Designing a minibinder against a SnoaL-like protein from Euzebya

The target was a SnoaL-like domain-containing protein from Euzebya, possibly one domain of it: MTDLAAIREVEQVFVTYFDRVDAKDPEGAAAVFAEDARIDIMTGRVVEGRDAYARTLAAVLGQYGRTSHHVSNFQVTVDGDRAELMAYVDAVHRMKSDGRIWQLWARIVDVLERRDGEWTVVEHTLHGVDSEPPWDAIPDDWYPGHPDRPFADTAS

The starting design was a 72-residue minibinder: GYEVIVLGPGKVDDDSLKDDDKTLTFKITDKDGDEYEVEVDNVKTKKPRFLTGKATKDGEEVFTIDVLVIKK

Predicted starting complex, target first:
């Protein structure tokens, strides 16, 4: 029972996070992260800290019109005040630049800590699985770090 | 113009941004209030780009810094 409640609480962090992303609320989305969090959103560069991530997320989201992120297939391990999570993300983006749809299939790998009674994300890594259009065929202005950032490190 | 976002705790002085052909320079202030001049090469693009800048203080390179650069 206790483990299930903790697992559900950890899952809710990401449900909340992606809801705030789709609401165009980068400050609110970033609030699930620890002040000292380390974050890589499929770029290979680490964003250090919640405040820097809020600004980074605002800039990235500014490239999109509407988005829809579905998180699922949660795999959660809880050990006291530490949790590890892997989940799948299915993300659809309407691009502002040309009105086309970018579909991203990805996985997230996260570490959380319970601090002051609340679960916060301390490590967040987004791994690309596939893209439609294929990654090497998307326009340069759709995502930072392309084209020098292939999905080569995603094992499957 | 350009928007520049530091991928860490430093803060960009938006009024200090200078765009010179292929180079972008700006000032950042760290959490202790120390200022650094940053120079980022190869910026001329309409696309968002992750780039690495060289931070200097008193004319000497002190560290490198990762930034996200977006053409507005």
């Amino acid at each position: 029972m206790t483990d299930l409640a903790a697992i559900r609480e950890v899952e809710q962090v990401f449900v909340t996070y992606f809801d705030r992303v789709d609401a165009k609320d980068p400050e609110g989305a970033a609030a699930v992260f620890a002040e000292d969090a380390r974050i890589d959103i499929m770029t290979g560069r680490v964003v250090e800290g919640r405040d820097a991530y809020a600004r980074t997320l605002a800039a990235v989201l500014g490239q999109y019109g509407r988005t829809s992120h579905h998180v699922s297939n949660f795999q959660v391990t809880v050990d006291g005040d530490r949790a590890e999570l892997m989940a799948y993300v299915d993300a659809v983006h309407r691009m502002k630049s040309d009105g086309r749809i970018w579909q991203l299939w990805a996985r997230i790998v996260d570490v959380l800590e319970r601090r002051d009674g609340e679960w916060t994300v301390v490590e967040h890594t987004l791994h690309g699985v596939d893209s439609e259009p294929p990654w090497d065929a998307i326009p340069d202005d759709w995502y930072p770090g392309h084209p020098d950032r292939p999905f080569a490190d995603t094992a499957s | 113009g350009y928007e520049v976002i530091v991928l860490g705790p430093g803060k960009v002085d938006d009024d200090s941004l200078k765009d010179d052909d292929k180079t972008l320079t700006f000032k950042i202030t760290d959490k202790d209030g120390d200022e650094y001049e940053v120079e980022v090469d190869n910026v001329k693009t309409k696309k968002p780009r992750f780039l690495t800048g060289k931070a200097t203080k008193d004319g000497e390179e002190v560290f490198t810094i990762d930034v996200l650069v977006i053409k507005k």

The site comprised target helix residues A52, R55, T56, A59 and Q63, and target loop residues including T43, R45 to E48, D141, P144 and G145. The binder faced it mainly with its first, fourth and fifth strands and nearby loops. Every structure here, and every gain, loss or lack of change, was estimated by computation rather than measured. Each candidate was made by editing the running best, initially the starting design, and compared with it.

The first candidate, V6D with L51W, underperformed in silico. Binder V6, in strand 1, had grazed target A52 and R55, while L51, in strand 4, had hydrogen-bonded to target R45 through its backbone. No reliable binding arrangement emerged, and either the new charge or the bulky ring could have been responsible.

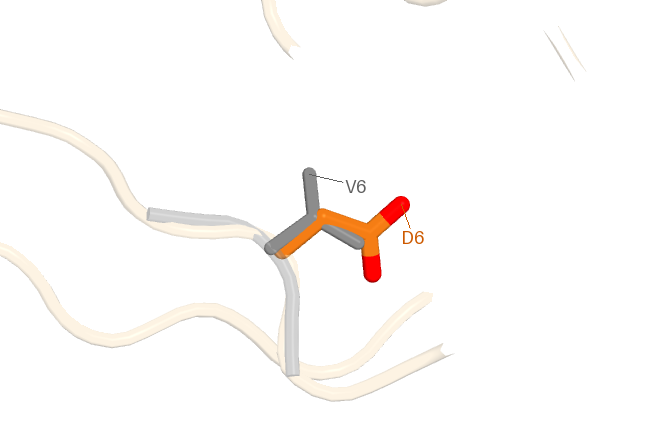
V6D, with no target residue near enough to draw; close-ups show old side chains in gray, new ones in orange and target residues in blue. Here and below, any dashes link polar atoms that lie close in one sampled model; only those that persist from model to model count as bonds in the text.

With L51Q alone, predicted binding was essentially unchanged. Glutamine kept only a faint contact with target R45, suggesting that neither the leucine nor its backbone hydrogen bond was essential. The edit was not kept.

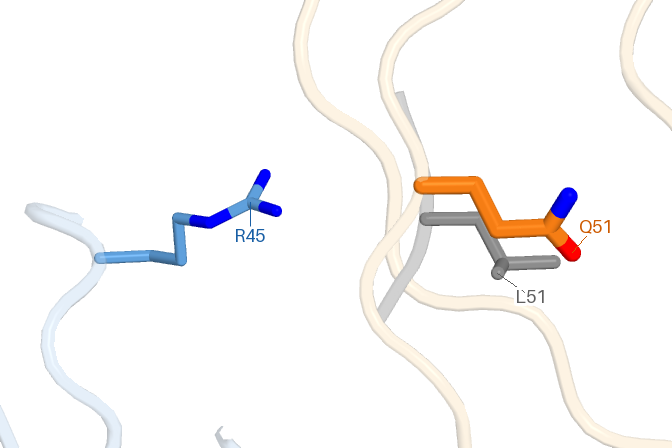
L51Q beside target R45.

Combining L7R with L51Q reduced predicted binding, and the binder could not be placed reliably. Its loop residue L7 had rested against target V47 and shared a backbone hydrogen bond with target E48. Since L51Q alone was neutral, arginine was the likely cause, perhaps because a charged side chain suited that nonpolar contact poorly.

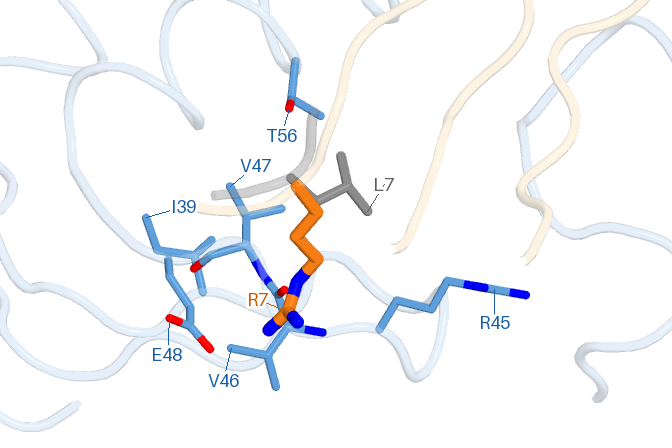
L7R overlaid on the earlier pose, near target R45, V46, V47 and E48.

D66A was predicted to weaken binding. Binder D66, in strand 5, had formed a salt bridge with target R45, which alanine cannot make. The complex became uncertain after this single edit, suggesting that the charge pair helped anchor it.

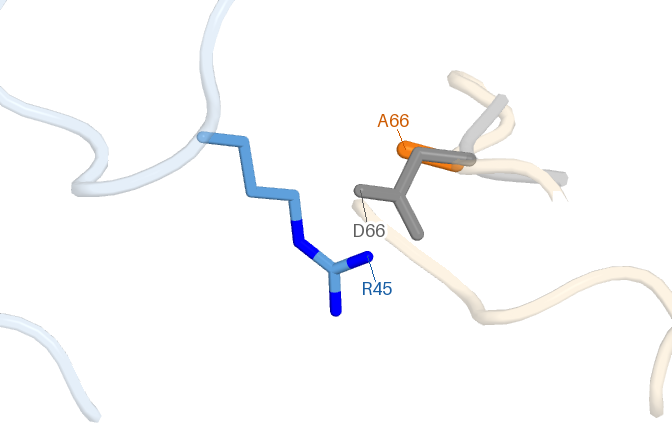
D66A overlaid on the earlier pose, beside target R45.

The next candidate, G8M with D66Q, underperformed in silico and had no dependable pose. Binder loop residue G8 had lain lightly against target E48, A52 and R55. Methionine added bulk there, while glutamine removed the charge facing target R45; their effects could not be separated.

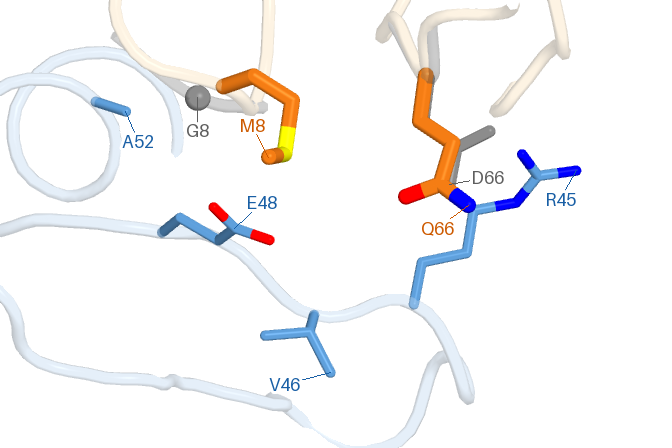
G8M and D66Q overlaid on the earlier pose, near target R45, V46, E48 and A52.

Predicted binding fell with L68E. In strand 5, binder L68 had made a nonpolar contact with target P144. The variant found no convincing placement, plausibly because a proline ring offers a carboxylate nothing to compensate for lost water.

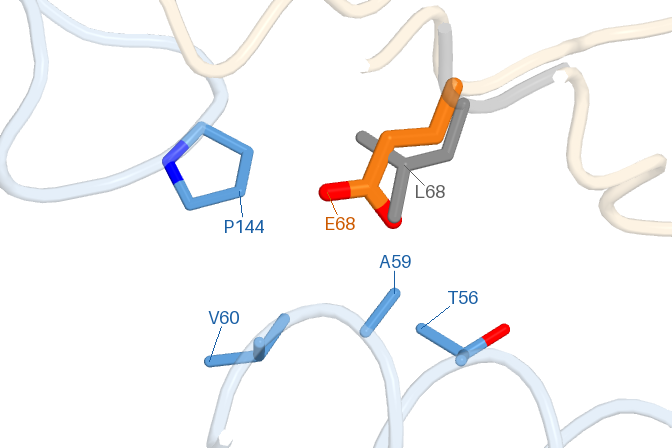
L68E overlaid on the earlier pose, near target T56, A59, V60 and P144.

P48K with L68A was also predicted to weaken binding, leaving the pose unresolved. Binder P48, in strand 4, had nestled against target Q63, D141 and P144. Both edits altered side chains covering target P144, one adding charge and the other removing bulk, so either might have mattered.

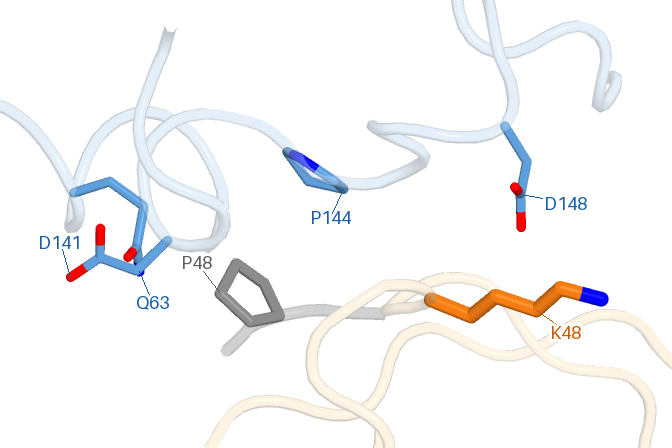
P48K overlaid on the earlier pose, near target Q63, D141, P144 and D148.

The pair P9K and D66S reduced predicted binding, again without a trustworthy complex. Binder loop residue P9 had only brushed target E48. Serine could not form the salt bridge to target R45, a sufficient explanation given D66A, although lysine may have contributed.

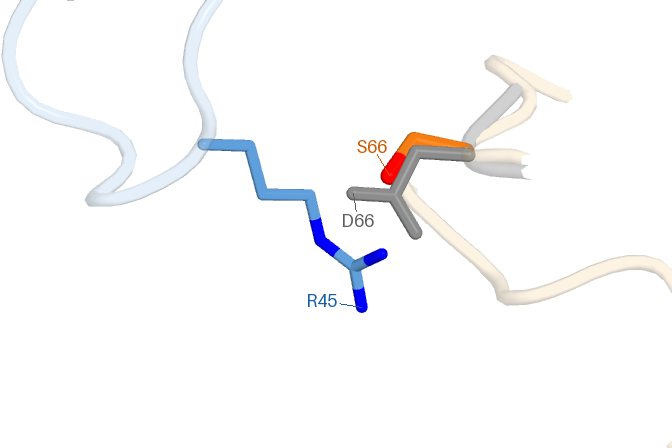
D66S overlaid on the earlier pose, beside target R45.

F63K outperformed the starting design in silico and became the running best. Neither residue at this strand 5 position touched the target consistently, so any effect was presumably indirect. Binder P48 gained contact with target A59, and binder R49 hydrogen-bonded to the backbone of target H146. Binder F50 traded target T43 for I41, while D66 lost its close packing against target R45.

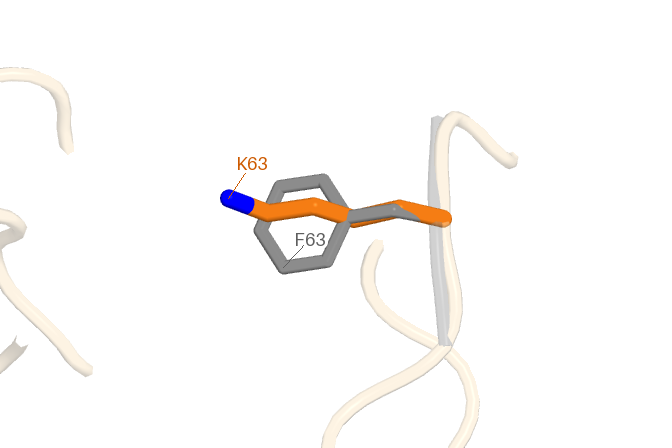
F63K, with the old binder overlaid on the new pose and no target residue near enough to draw.

Adding D14E and P48M improved predicted binding, and both were carried forward. Binder loop position 14 stayed clear of the target. Methionine met target A59, Q63 and P144, as proline had; its flexible, nonpolar chain may have fitted them better, though neither edit was tested alone. Binder F50 returned from target I41 to T43, and D66 again lay against target R45. Hydrogen bonds to the backbone of target P144 and H146 were lost.

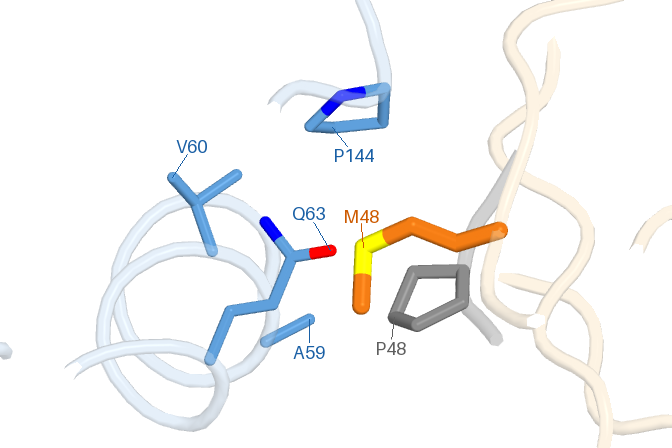
P48M among target A59, V60, Q63 and P144.

L7K with D66G sharply reduced predicted binding, and no credible pose remained. Lysine put a charge where binder L7 had lain against target R45 and V47, and glycine removed the salt bridge to target R45. Both resembled earlier unfavorable edits.

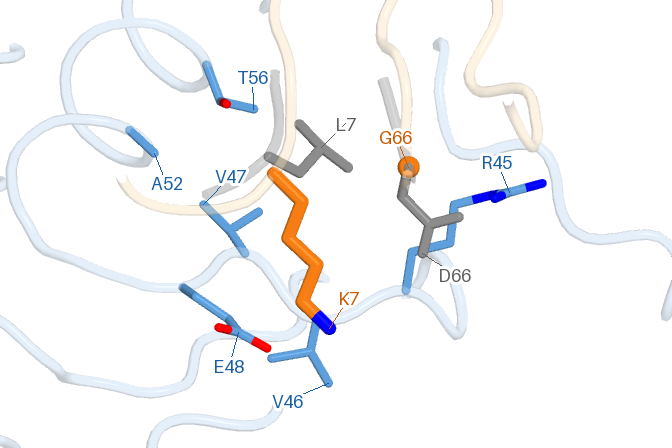
L7K and D66G overlaid on the earlier pose, near target R45, V46, V47 and E48.

G8L with F50Y underperformed by a wide margin in silico. Leucine kept the glycine's light contacts, and binder P9 gained contact with target E48. In strand 4, binder F50 had sat among target T43, R45, T56, P144 and G145; tyrosine lost T56 and G145. Its hydroxyl may have fitted poorly, but G8L could not be excluded as the cause.

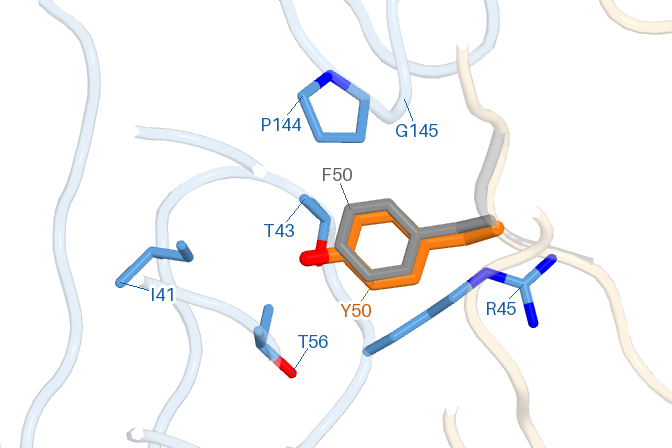
F50Y among target I41, T43, R45, T56, P144 and G145.

L7F with K46E was predicted to weaken binding greatly. The binder shifted, with phenylalanine reaching target I41, V46 and F151 as well as R45 and V47, while the backbone bond to target E48 disappeared. Binder loop position 46 lost its slight contact with target D141, which glutamate might repel. Despite a new salt bridge from binder E3 to target R55, central contacts suffered: binder M48 left target P144, and F50 left target T43 and T56.

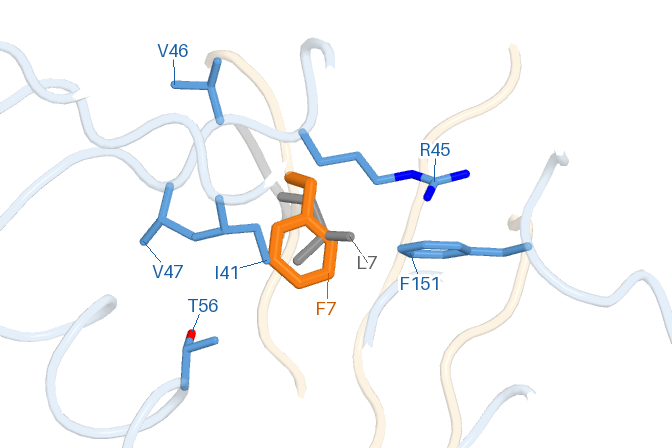
L7F, with the old binder overlaid on the new pose, near target I41, R45, V46, V47 and F151.

G10A with K47N improved predicted binding, giving a new running best. Binder loop position 10 still just grazed target R55. Binder K47, also in a loop, had simply leaned against target D141; asparagine kept that contact and hydrogen-bonded to target Q63 and the D141 backbone. Its short amide, able to donate and accept hydrogen bonds, offered the likelier explanation, though it was not tested alone. Binder F50 lost contact with target G145, and D66 packed less closely against target R45 but kept its salt bridge.

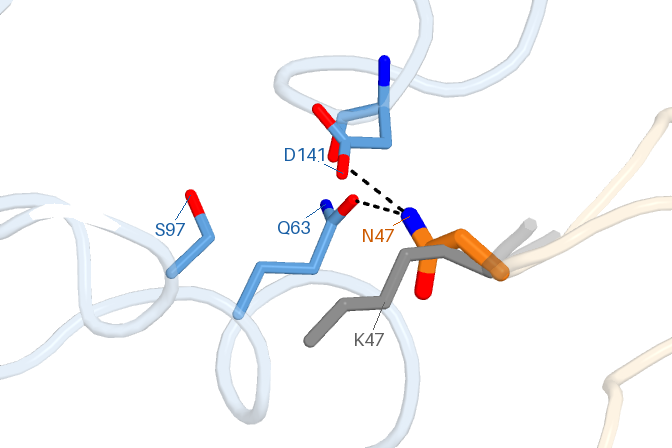
K47N near target Q63, S97 and D141.

Predicted binding dropped steeply with M48E and D66E, and the binder adopted a different pose. Binder E48 retained target A59 but lost Q63 and P144. The longer acid at binder position 66 still paired with target R45 and also reached F151. Keeping the salt bridge was thus not enough; either its altered reach or the charge replacing methionine may have displaced the binder.

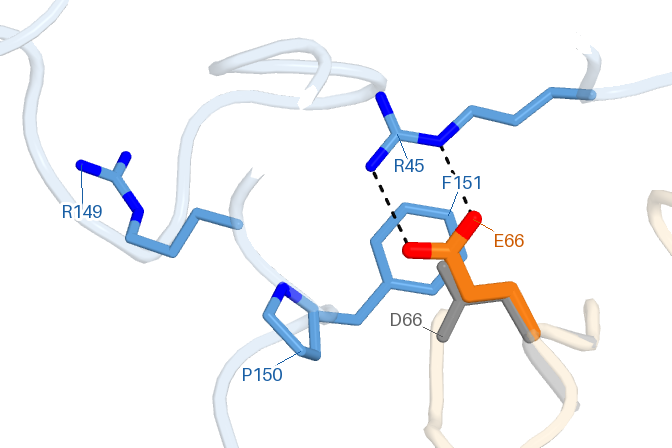
D66E, with the old binder overlaid on the new pose, near target R45, R149, P150 and F151.

L68D with I70V heavily underperformed in silico, yielding no reliable complex. By then binder L68 only skimmed target T56, A59 and P144, and I70, also in strand 5, skimmed target A59. As with L68E, an acid seemed ill suited to this largely nonpolar patch.

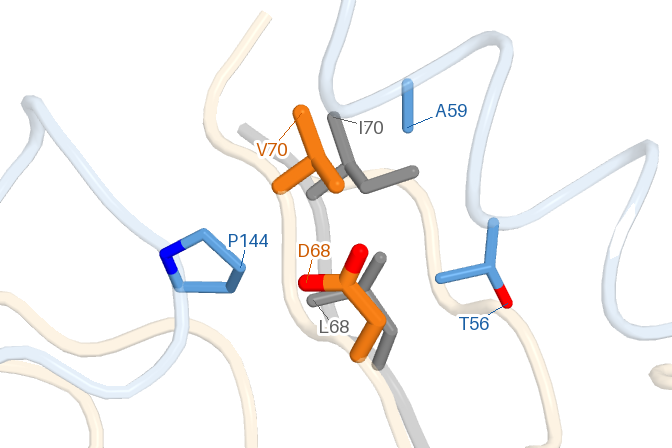
L68D and I70V near target T56, A59 and P144.

K63F with I70V left predicted binding about the same and was not kept. Binder position 63 remained off the interface, and valine still grazed target A59. Binder G8 gained a backbone hydrogen bond to target R55, and D66 moved against target R45. Tolerance of valine pointed to L68D as the previous candidate's problem, while the neutral return to phenylalanine cast doubt on any lasting need for K63.

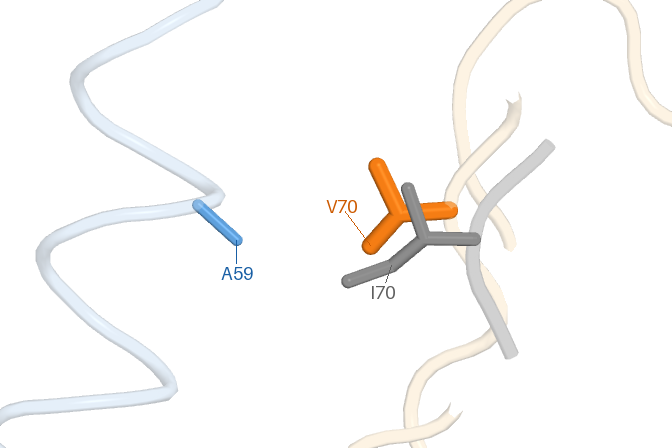
I70V beside target A59.

The overall best carried G10A, D14E, K47N, P48M and F63K. It far outperformed the starting design in silico and had a confidently predicted interface: GYEVIVLGPAKVDEDSLKDDDKTLTFKITDKDGDEYEVEVDNVKTKNMRFLTGKATKDGEEVKTIDVLVIKK

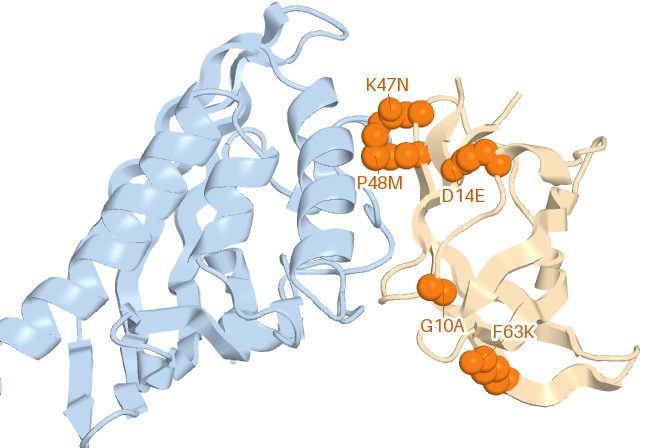
The final complex, with the target in pale blue, the binder in pale orange and side chains differing from the start as orange spheres.

For this target, the predictions favored aspartate at binder position 66 opposite target R45, which also hydrogen-bonded to binder T52. They favored nonpolar side chains around that pair: binder L7 against target V47, with its backbone bonded to target E48; binder F50 among target T43, R45, T56 and P144; and binder M48 across target A59, Q63 and P144. Binder I5 lay against target R55, and the small amide of binder N47 linked target Q63 and D141.

The predictions disfavored removing the acid at binder position 66, introducing one at 68, or placing a positive charge at 7. Charges at binder position 48, larger residues at 7, 8 and 50, and glutamate at 66 also warranted caution, though each appeared only in paired edits. Binder positions 51, 63 and 70 seemed more tolerant.